Computational notebook: edits to a nanobody against HxlR

The target was the HTH-type transcriptional activator HxlR; the chain modelled may be one domain of it.

Target sequence: MRVCSEGFDEAFIDENRDMYAISFTQYILSGRWKHFILWYLREGPRRYSDIKKYLGGLSQGSLTKQLRELEQDGVIQREVYPEVPPRVEYSLTDRGKKLLPILEKMEAFGREYGG

Starting nanobody, 126 residues, numbered sequentially along the chain: QVQLQESGGGLVQAGGSLRLSCAASGGVSSIVIMAWFRQAPGKAREFAAGITTETGRTDYEDSVKGRFTISRDNAKNTMYLQMNSLKPEDTAVYYCAAVTLETLLTYSGLDAFAYWGKGTQVTVSS

In silico complex, binder last:
């Protein structure tokens, strides 16, 4: 799991636990691509190639980086199949599924206040 | 870099058995699939069996199902192919191949198998 507390000492974290919890969640969702990936996976496993096609403009190197970070954060998982040609699928973990209601609330806010 | 070395090939009579080994070294933690391919004289190289390194999921070409068993010793970074009930049609050079996560995501089809051993000859006489 990536560490979102880098740059904070223990005393600061102890004094600001509610903000650290929020920051932890925000760190998992950081950037412009991860919420798209998580949302696309809500209905079940997706092949790497389908995720790449869905995201259109994202380079392969950038997609791979996003997926690795989400995997390191424990919110997606990867399954490899040794058939020919080989395939890889990504799916939400149980932890990752708990992010979906958070994304729904972000959507609701955006619809009401973002125009 | 990932390096692969096969062993265990040889001459065997029809109905016999052989066990092939493939030792992996260099970057072995990045390997996600190891596989055996074979190439008979005058034919294209073909997939025989594959195994995933994390879950041990296997797949076999139809012509070897029930006769060949692929396995892996994670501690030794060594893959095996137990070949039973050998037929003259199994005569081929057997190659060990590997897929890393990088090559799996970068390449399609057989190109994902970016690392190959030099091969070991298996000859089945009647």
């Amino acid at each position: 799991m990536r560490v979102c507390s880098e740059g904070f000492d223990e005393a600061f974290i102890d004094e600001n636990r509610d903000m650290y919890a929020i920051s932890f969640t925000q760190y998992i969702l950081s950037g412009r691509w991860k919420h798209f990936i998580l949302w696309y996976l809500r209905e079940g496993p997706r092949r790497y190639s389908d995720i790449k096609k869905y995201l259109g403009g994202l380079s392969q190197g950038s997609l791979t980086k996003q997926l690795r970070e989400l995997e390191q954060d424990g919110v997606i998982q990867r399954e490899v199949y040794p058939e020919v040609p080989p395939r890889v699928e990504y799916s939400l973990t149980d932890r990752g599924k708990k992010l979906l209601p958070i994304l729904e609330k972000m959507e609701a806010f955006g619809r009401e206040y973002g125009g | 870099q990932v390096q692969l070395q096969e062993s265990g090939g040889g001459l065997v009579q029809a109905g016999g058995s052989l066990r092939l080994s493939c030792a992996a070294s260099g970057g072995v933690s990045s390997i996600v699939i190891m596989a055996w391919f074979r190439q008979a004289p005058g034919k294209a190289r073909e997939f025989a069996a594959g195994i995933t390194t994390e879950t041990g999921r296997t797949d076999y070409e139809d012509s070897v199902k029930g006769r060949f068993t692929i396995s892996r010793d994670n501690a030794k970074n060594t893959m095996y192919l137990q070949m039973n009930s050998l037929k003259p049609e199994d005569t081929a050079v057997y190659y060990c191949a590997a897929v890393t996560l990088e090559t799996l995501l970068t390449y399609s089809g057989l190109d994902a198998f970016a690392y190959w051993g030099k091969g070991t000859q298996v000859t089945v006489s009647s």

All structures and binding outcomes here were computed, not measured.

The first design carried D59E + L105I, with the starting nanobody as the incumbent. Asp59, in the CDR2 loop, lay against the target's Pro82 and Glu83. Leu105, in CDR3, sat on the target's Tyr48, and its backbone hydrogen-bonded to the target's Gln60. The predicted verdict on D59E + L105I was unchanged binding, and the incumbent stayed. Glu59 kept Pro82 but not Glu83, Ile105 kept Tyr48 but not the Gln60 bond, and the binder's Leu104 came away from the target's Val80. Both edits were conservative, keeping an acid as an acid and a greasy residue greasy, which may be why little changed.

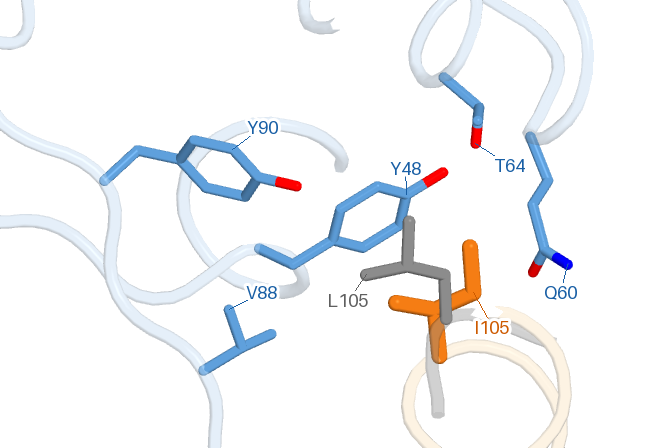
Close-up of L105I, with the old side chain in gray, the new one in orange and the target's Tyr48, Gln60, Thr64, Val88 and Tyr90 in blue. Here and below, any dashes link polar atoms that lie close in one sampled model; a bond that most other predictions lack is treated as absent in the text.

The next design was F113Y. Phe113, late in CDR3, rested on the target's Pro86. The predicted binding outcome for F113Y, with the incumbent as the point of comparison, was a wash, and the starting nanobody remained the incumbent. Tyr113 rested on Pro86 just as the phenylalanine had. The added hydroxyl found no partner in this model, so the two aromatic rings were probably doing much the same job.

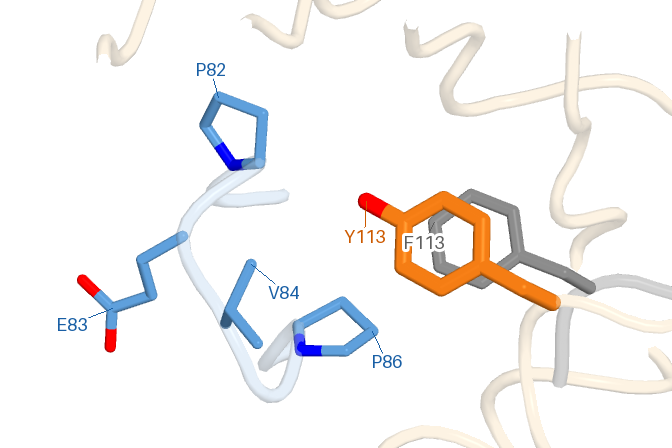
Close-up of F113Y beside the target's Pro82, Glu83, Val84 and Pro86.

T52N followed. Thr52, in CDR2, made contact with the target's Val80, Tyr81 and Pro82. As far as binding the target goes, T52N was predicted to be neutral, so it was not carried forward. Asn52 gave up the threonine's packing, and its side chain hydrogen-bonded to the backbone of Val80 instead. Elsewhere, the binder's Phe113 gained contact with the target's Val84. A polar bond had replaced packing, and the two may roughly have balanced.

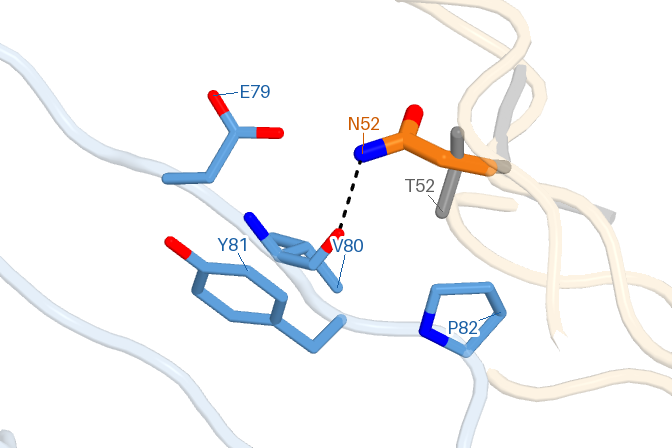
Close-up of T52N beside the target's Glu79, Val80, Tyr81 and Pro82.

The next design, G109P, changed a CDR3 glycine that only grazed the target's Pro85 and Pro86. Predicted binding outlook for G109P: likely neutral. The incumbent stayed. Pro109 settled against Pro85, while the binder's Ala112 reached Pro86 and its Phe113 reached Val84. In exchange, Asp59 lost its contacts with Pro82 and Glu83, and Leu110 let go of Val84. Gains and losses of similar kind may have cancelled.

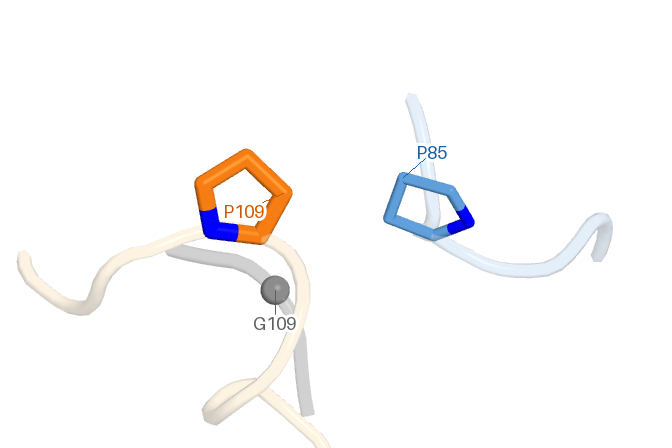
Close-up of G109P beside the target's Pro85.

Three edits came together in T52N + L105E + S108D. Thr52 touched Val80, Tyr81 and Pro82 on the target; Leu105 covered Tyr48 and bonded to Gln60 through its backbone; Ser108, in CDR3, had no lasting contact. On the computed evidence, this variant may well bind the target less tightly than the incumbent, which was kept. None of the three new side chains could be placed reliably, so the contacts offer no explanation. T52N had been neutral alone, which points toward L105E, S108D or the combination, without saying which.

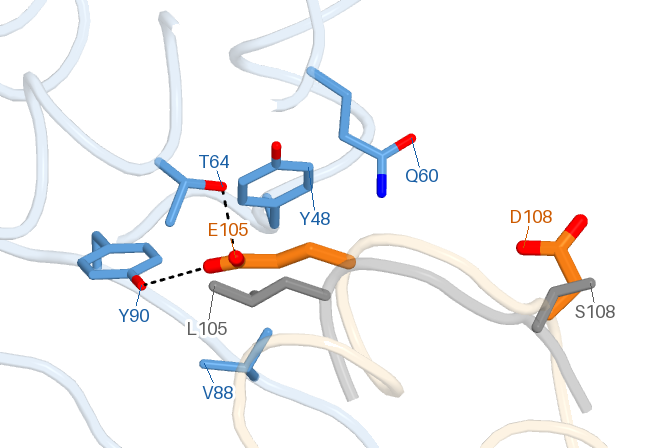
Close-up of L105E and S108D beside the target's Tyr48, Gln60, Thr64, Val88 and Tyr90.

V28T + D59N + S108D was next, still on the starting nanobody. Val28, in CDR1, and Ser108 had no steady contact with the target, while Asp59 lay against Pro82 and Glu83. The V28T + D59N + S108D mutation was predicted to boost affinity for the target, and this design became the incumbent. Thr28 and Asp108 still touched nothing steadily. Asn59 stayed on Pro82, and its side chain now hydrogen-bonded to that residue's backbone; the binder's Ala112 also reached Pro86. Replacing a negative charge near the target's Glu83 with a neutral amide may have helped, but the three edits were not separated.

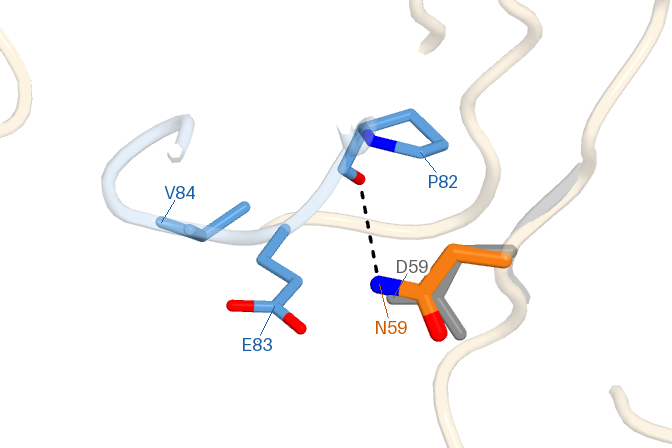
Close-up of D59N beside the target's Pro82, Glu83 and Val84.

On this new incumbent, the next design was N59F + L105I. Asn59 held Pro82 by packing and by its side-chain bond to the backbone there; Leu105 sat on Tyr48, with its own backbone bonded to Gln60. The predicted verdict on N59F + L105I was greatly reduced binding, and the incumbent stayed. Neither new side chain had a trustworthy position. Phenylalanine cannot make the hydrogen bond that Asn59 made, a plausible part of the loss. L105I had been tolerated earlier beside D59E, so N59F is the likelier culprit, though it was not tested alone.

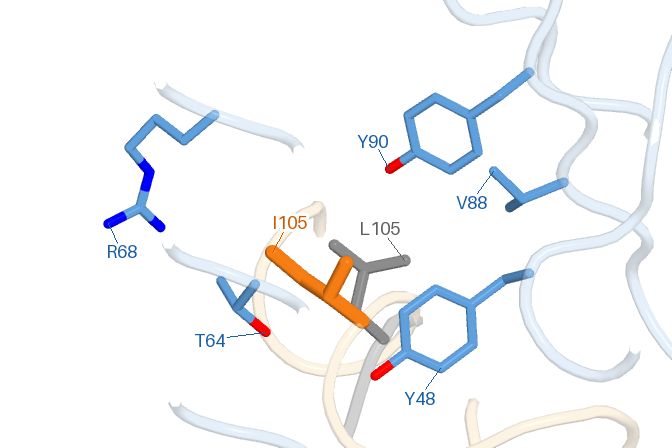
Close-up of L105I beside the target's Tyr48, Thr64, Arg68, Val88 and Tyr90.

I33M + G50I + A112L came next. Ile33, in CDR1, nestled among the target's Val80, Pro82 and Pro86; Gly50, in CDR2, just brushed Pro82; Ala112, in CDR3, touched Pro86. The predicted binding outcome for I33M + G50I + A112L, against the incumbent, was a loss, and the edits were dropped. The model gave no dependable placement for any of the three. G50I and A112L both put larger side chains where small ones had sat close to the target, so crowding is possible, but the blame cannot be divided.

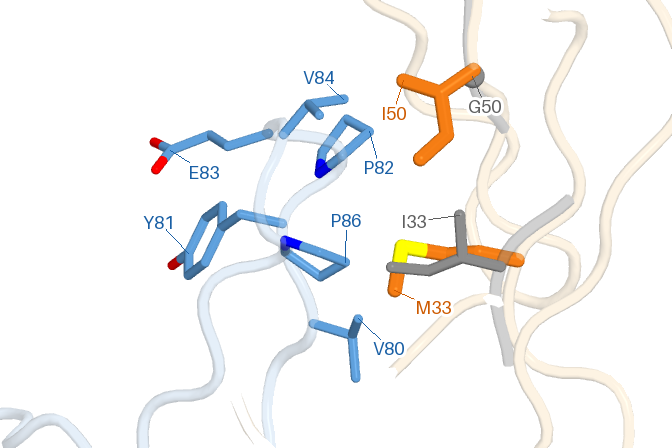
Close-up of I33M and G50I beside the target's Val80, Tyr81, Pro82, Glu83, Val84 and Pro86.

The next design paired T52N + N59D. Thr52 now packed against Val80 and Pro82, and Asn59 held Pro82 as before. As far as binding the target goes, T52N + N59D was predicted to be detrimental, and the incumbent was kept. Neither replacement was placed with confidence. N59D restored the starting residue and its negative charge near the target's Glu83, where repulsion may count against it. T52N had been neutral alone on the starting nanobody, which fits that reading without proving it.

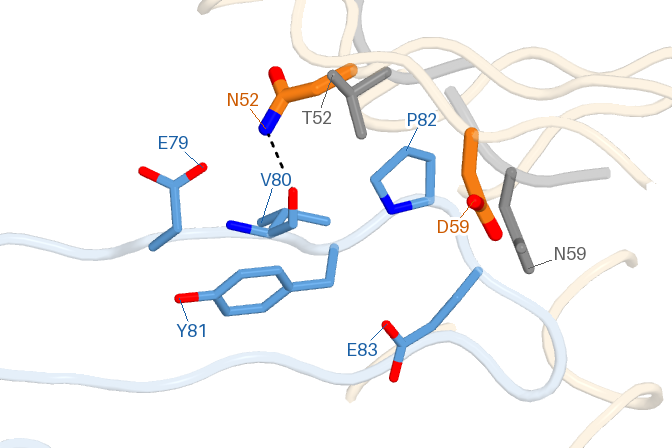
Close-up of T52N and N59D beside the target's Glu79, Val80, Tyr81, Pro82 and Glu83.

L105E + F113Y followed. Leu105 lay on the target's Tyr48, with a backbone bond to Gln60, and Phe113 rested on Pro86. Predicted binding outlook for L105E + F113Y: likely positive. This design became the incumbent. Glu105 kept Tyr48, formed a salt bridge with the target's Arg68 and hydrogen-bonded to Thr64 and Tyr90. Tyr113 touched Val84 and Pro86, and its side chain bonded to the backbone of Glu83. Nearby, the binder's Leu101 reached Arg68 and its Thr106 bonded to Gln60, while Ile33 lost Pro86. The pairing of opposite charges at Arg68 is the likeliest source of the gain, since F113Y alone had been neutral; even so, L105E had also appeared in a weaker design, so its benefit may depend on its surroundings.

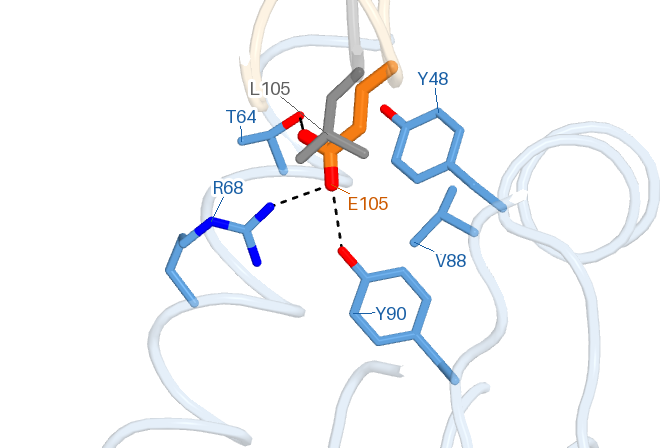
Close-up of L105E beside the target's Tyr48, Thr64, Arg68, Val88 and Tyr90.

D108N was tried next. Asp108, in CDR3, had no steady partner on the target. On the computed evidence, the D108N variant may well bind the target as tightly as the incumbent, which stayed in place. Asn108 came only within glancing distance of the target's Ser49. With the aspartate's charge unpaired in this model, removing it probably cost little.

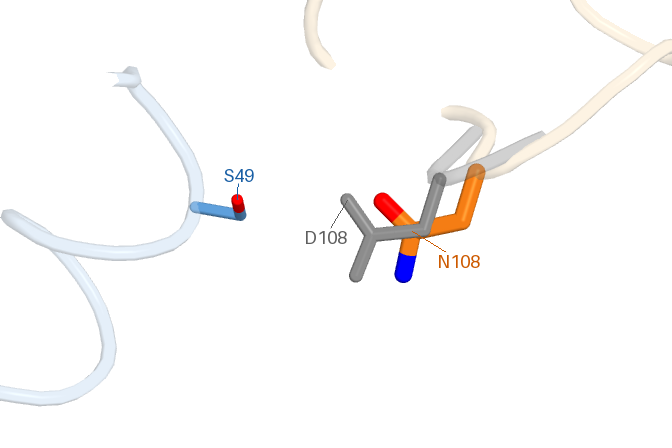
Close-up of D108N beside the target's Ser49.

The next design carried V32F + L110M. Val32, in CDR1, sat on the target's Val80; Leu110, in CDR3, sat on Val84. The V32F + L110M mutation was predicted to compromise affinity for the target severely, and the incumbent stayed. Neither new side chain settled into a reliable position. Phenylalanine is much larger than valine and may not have fitted against Val80, but the two edits were never tested apart.

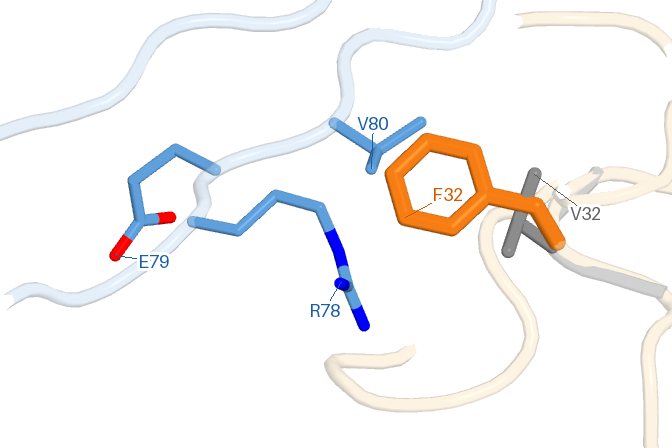
Close-up of V32F, with the variant laid onto the earlier design's pose, beside the target's Arg78, Glu79 and Val80.

D108T + Y113F came next. Asp108 still lacked a steady contact, while Tyr113 touched Val84 and Pro86 and hydrogen-bonded through its side chain to the backbone of Glu83. The predicted verdict on D108T + Y113F was unchanged binding, so the incumbent kept both original residues. Thr108 touched nothing steadily. Phe113 held on to Pro86 but lost Val84 and the hydrogen bond, while the binder's Ile33 regained Pro86. The aromatic ring probably supplied most of what position 113 offered.

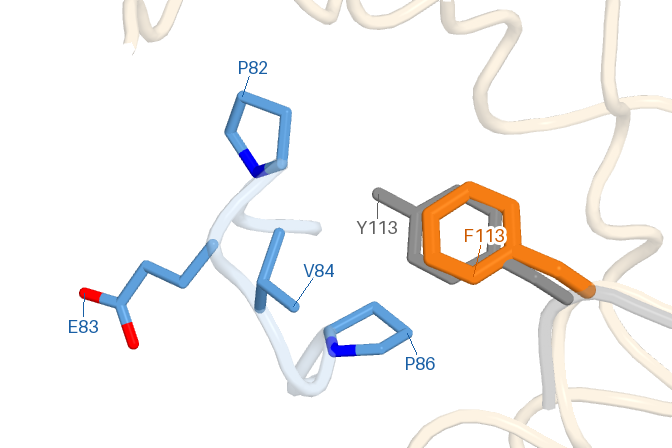
Close-up of Y113F beside the target's Pro82, Glu83, Val84 and Pro86.

The next design was T100D. Thr100, early in CDR3, had no lasting contact with the target. The predicted binding outcome for T100D, compared with the incumbent, was a gain, and it became the new incumbent. Asp100 made no steady contact either. The changes were elsewhere: Asp108 formed a salt bridge with the target's Arg47, and Ile33 and Val99 reached Pro86. Against that, Leu104 lost Val80, Glu105 lost its bond to Thr64, and Leu110 lost Val84. The edit was alone, so the gain belongs to it, but its own contacts do not show how it arose.

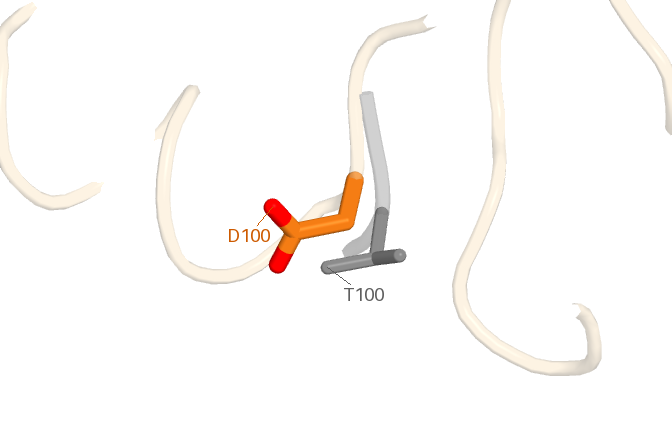
Close-up of T100D, where no target residue is close enough to be drawn.

L104I was next. Leu104, in CDR3, lay across the target's Pro86, Arg87 and Val88. As far as binding the target goes, L104I was predicted to be strongly detrimental, and the incumbent stayed. Ile104 kept Pro86 and Val88 and picked up Val80, but lost Arg87. Val32 came off Val80, and Asp108 lost both its salt bridge with Arg47 and its hydrogen bond to Ser49. Leucine and isoleucine are equally greasy but differently shaped, so fit at this spot probably matters.

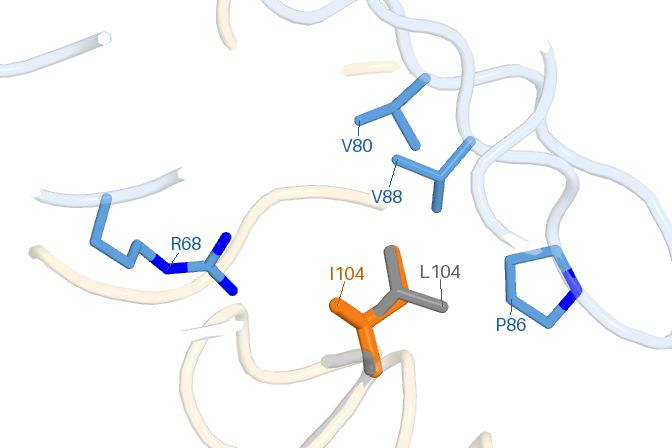
Close-up of L104I, with the old binder laid onto the new pose, beside the target's Arg68, Val80, Pro86 and Val88.

T106I + Y113F followed. Thr106, in CDR3, hydrogen-bonded to the target's Gln60; Tyr113 touched Pro86 and bonded through its side chain to the backbone of Glu83. Predicted binding outlook for T106I + Y113F: strongly negative. The incumbent was kept. Neither new residue could be positioned with any assurance. Isoleucine's side chain cannot hydrogen-bond to Gln60, which may explain much of the loss. Y113F had been tolerated beside D108T, so suspicion falls mainly on T106I, though it was not isolated.

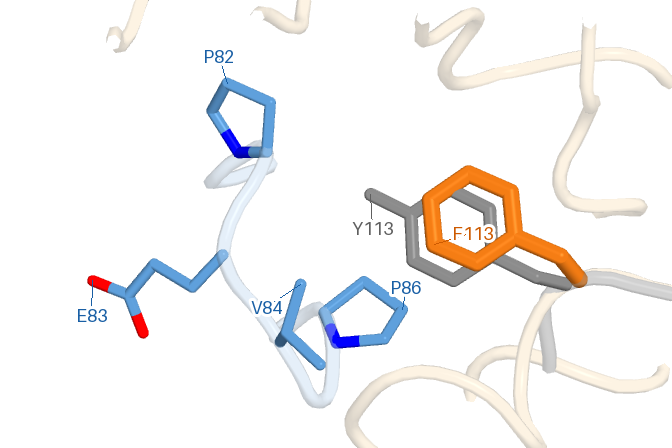
Close-up of Y113F, with the variant laid onto the earlier design's pose, beside the target's Pro82, Glu83, Val84 and Pro86.

T52N was then tried alone on the current incumbent, where Thr52 packed against the target's Val80 and Pro82. On the computed evidence, the T52N variant may well bind the target as tightly as the incumbent, which did not change. Asn52's side chain hydrogen-bonded to Glu79 and to the backbone of Val80, and the binder's Thr55 also bonded to Glu79. As on the starting nanobody, polar contacts seem to have stood in for lost packing without a net advantage.

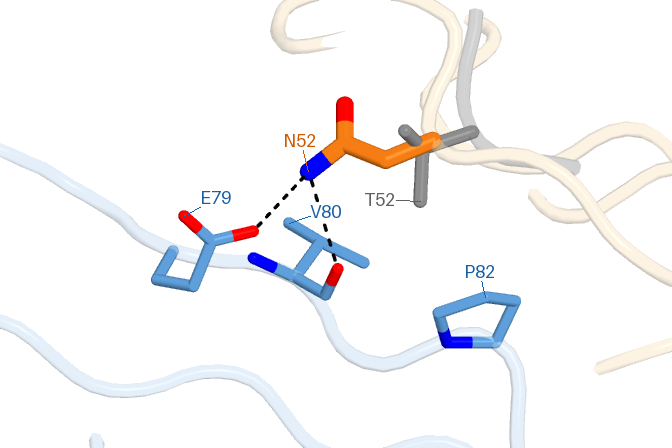
Close-up of T52N beside the target's Glu79, Val80 and Pro82.

The next design, T52N + T55N, was built on that same incumbent. Thr52 packed against Val80 and Pro82; Thr55, also in CDR2, had no steady contact. The T52N + T55N mutation was predicted to boost affinity for the target, and it became the incumbent. Asn52 made the same bonds to Glu79 and Val80 as before, and Asn55 bonded to Glu79. The binder's Phe47 reached Pro82, Leu104 regained Val80, and Asp108 bonded to the backbone of Ser49, while Ile33, Val99 and Ala112 lost Pro86. Since T52N alone was neutral here, T55N probably made the difference in this pairing. The bond to Glu79 cannot be the whole reason, because Thr55 had made one too.

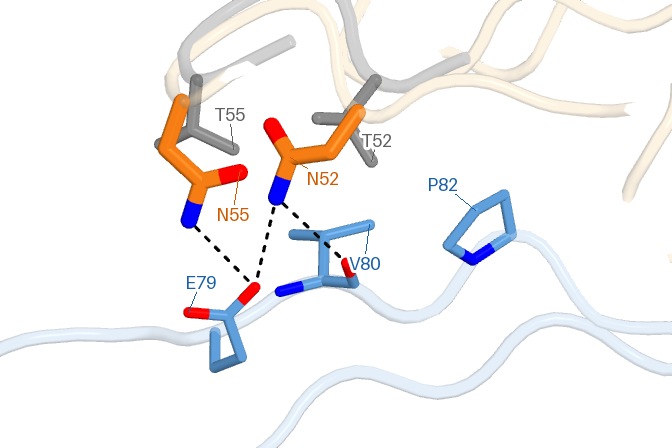
Close-up of T52N and T55N beside the target's Glu79, Val80 and Pro82.

That last incumbent was the best design overall, predicted to bind far better than the starting nanobody. It carried V28T + T52N + T55N + D59N + T100D + L105E + S108D + F113Y, and its modelled interface was held with moderate confidence.

Final nanobody sequence: QVQLQESGGGLVQAGGSLRLSCAASGGTSSIVIMAWFRQAPGKAREFAAGINTENGRTNYEDSVKGRFTISRDNAKNTMYLQMNSLKPEDTAVYYCAAVDLETLETYDGLDAYAYWGKGTQVTVSS

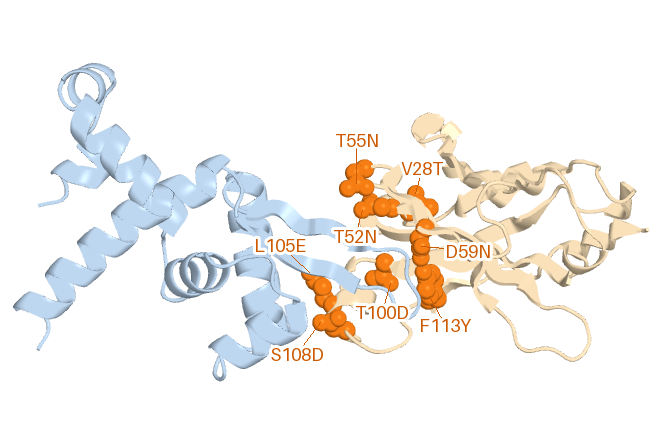
The whole final complex, with the target in pale blue, the binder in pale orange and the side chains that differ from the start as orange spheres.

Taken together, the predictions favored a binder that combines a snug greasy core with polar and charged groups matched to the target's own. In the core, Leu104 had the clearest support: even isoleucine was predicted to be far worse. Val32 and Ile33 lay against the target's Val80 and nearby prolines, and the designs that enlarged or reshaped side chains around them lost ground, though always in combination. Position 113 wanted an aromatic ring on Pro86, with tyrosine and phenylalanine close to interchangeable.

Around that core, position 105 favored glutamate facing the target's Arg68, with the caution that it did not help in every setting. Thr106 probably earned its place by bonding to Gln60. In CDR2, the predictions favored asparagine at 59, beside Pro82 and Glu83, and asparagines at 52 and 55 together, near Glu79; at 52 alone, asparagine merely matched threonine. Arg57 formed a salt bridge with Glu79 throughout but was never varied. Asp108 paired with Arg47 in the final model, yet its replacements were neutral when tried before that bridge appeared. Asp100 helped without any visible contact.

The things to avoid, as far as these predictions go, were a change of shape at 104, a side chain at 106 that cannot hydrogen-bond, and phenylalanine or a returning negative charge at 59. The last two of these rest on paired edits and deserve testing one at a time.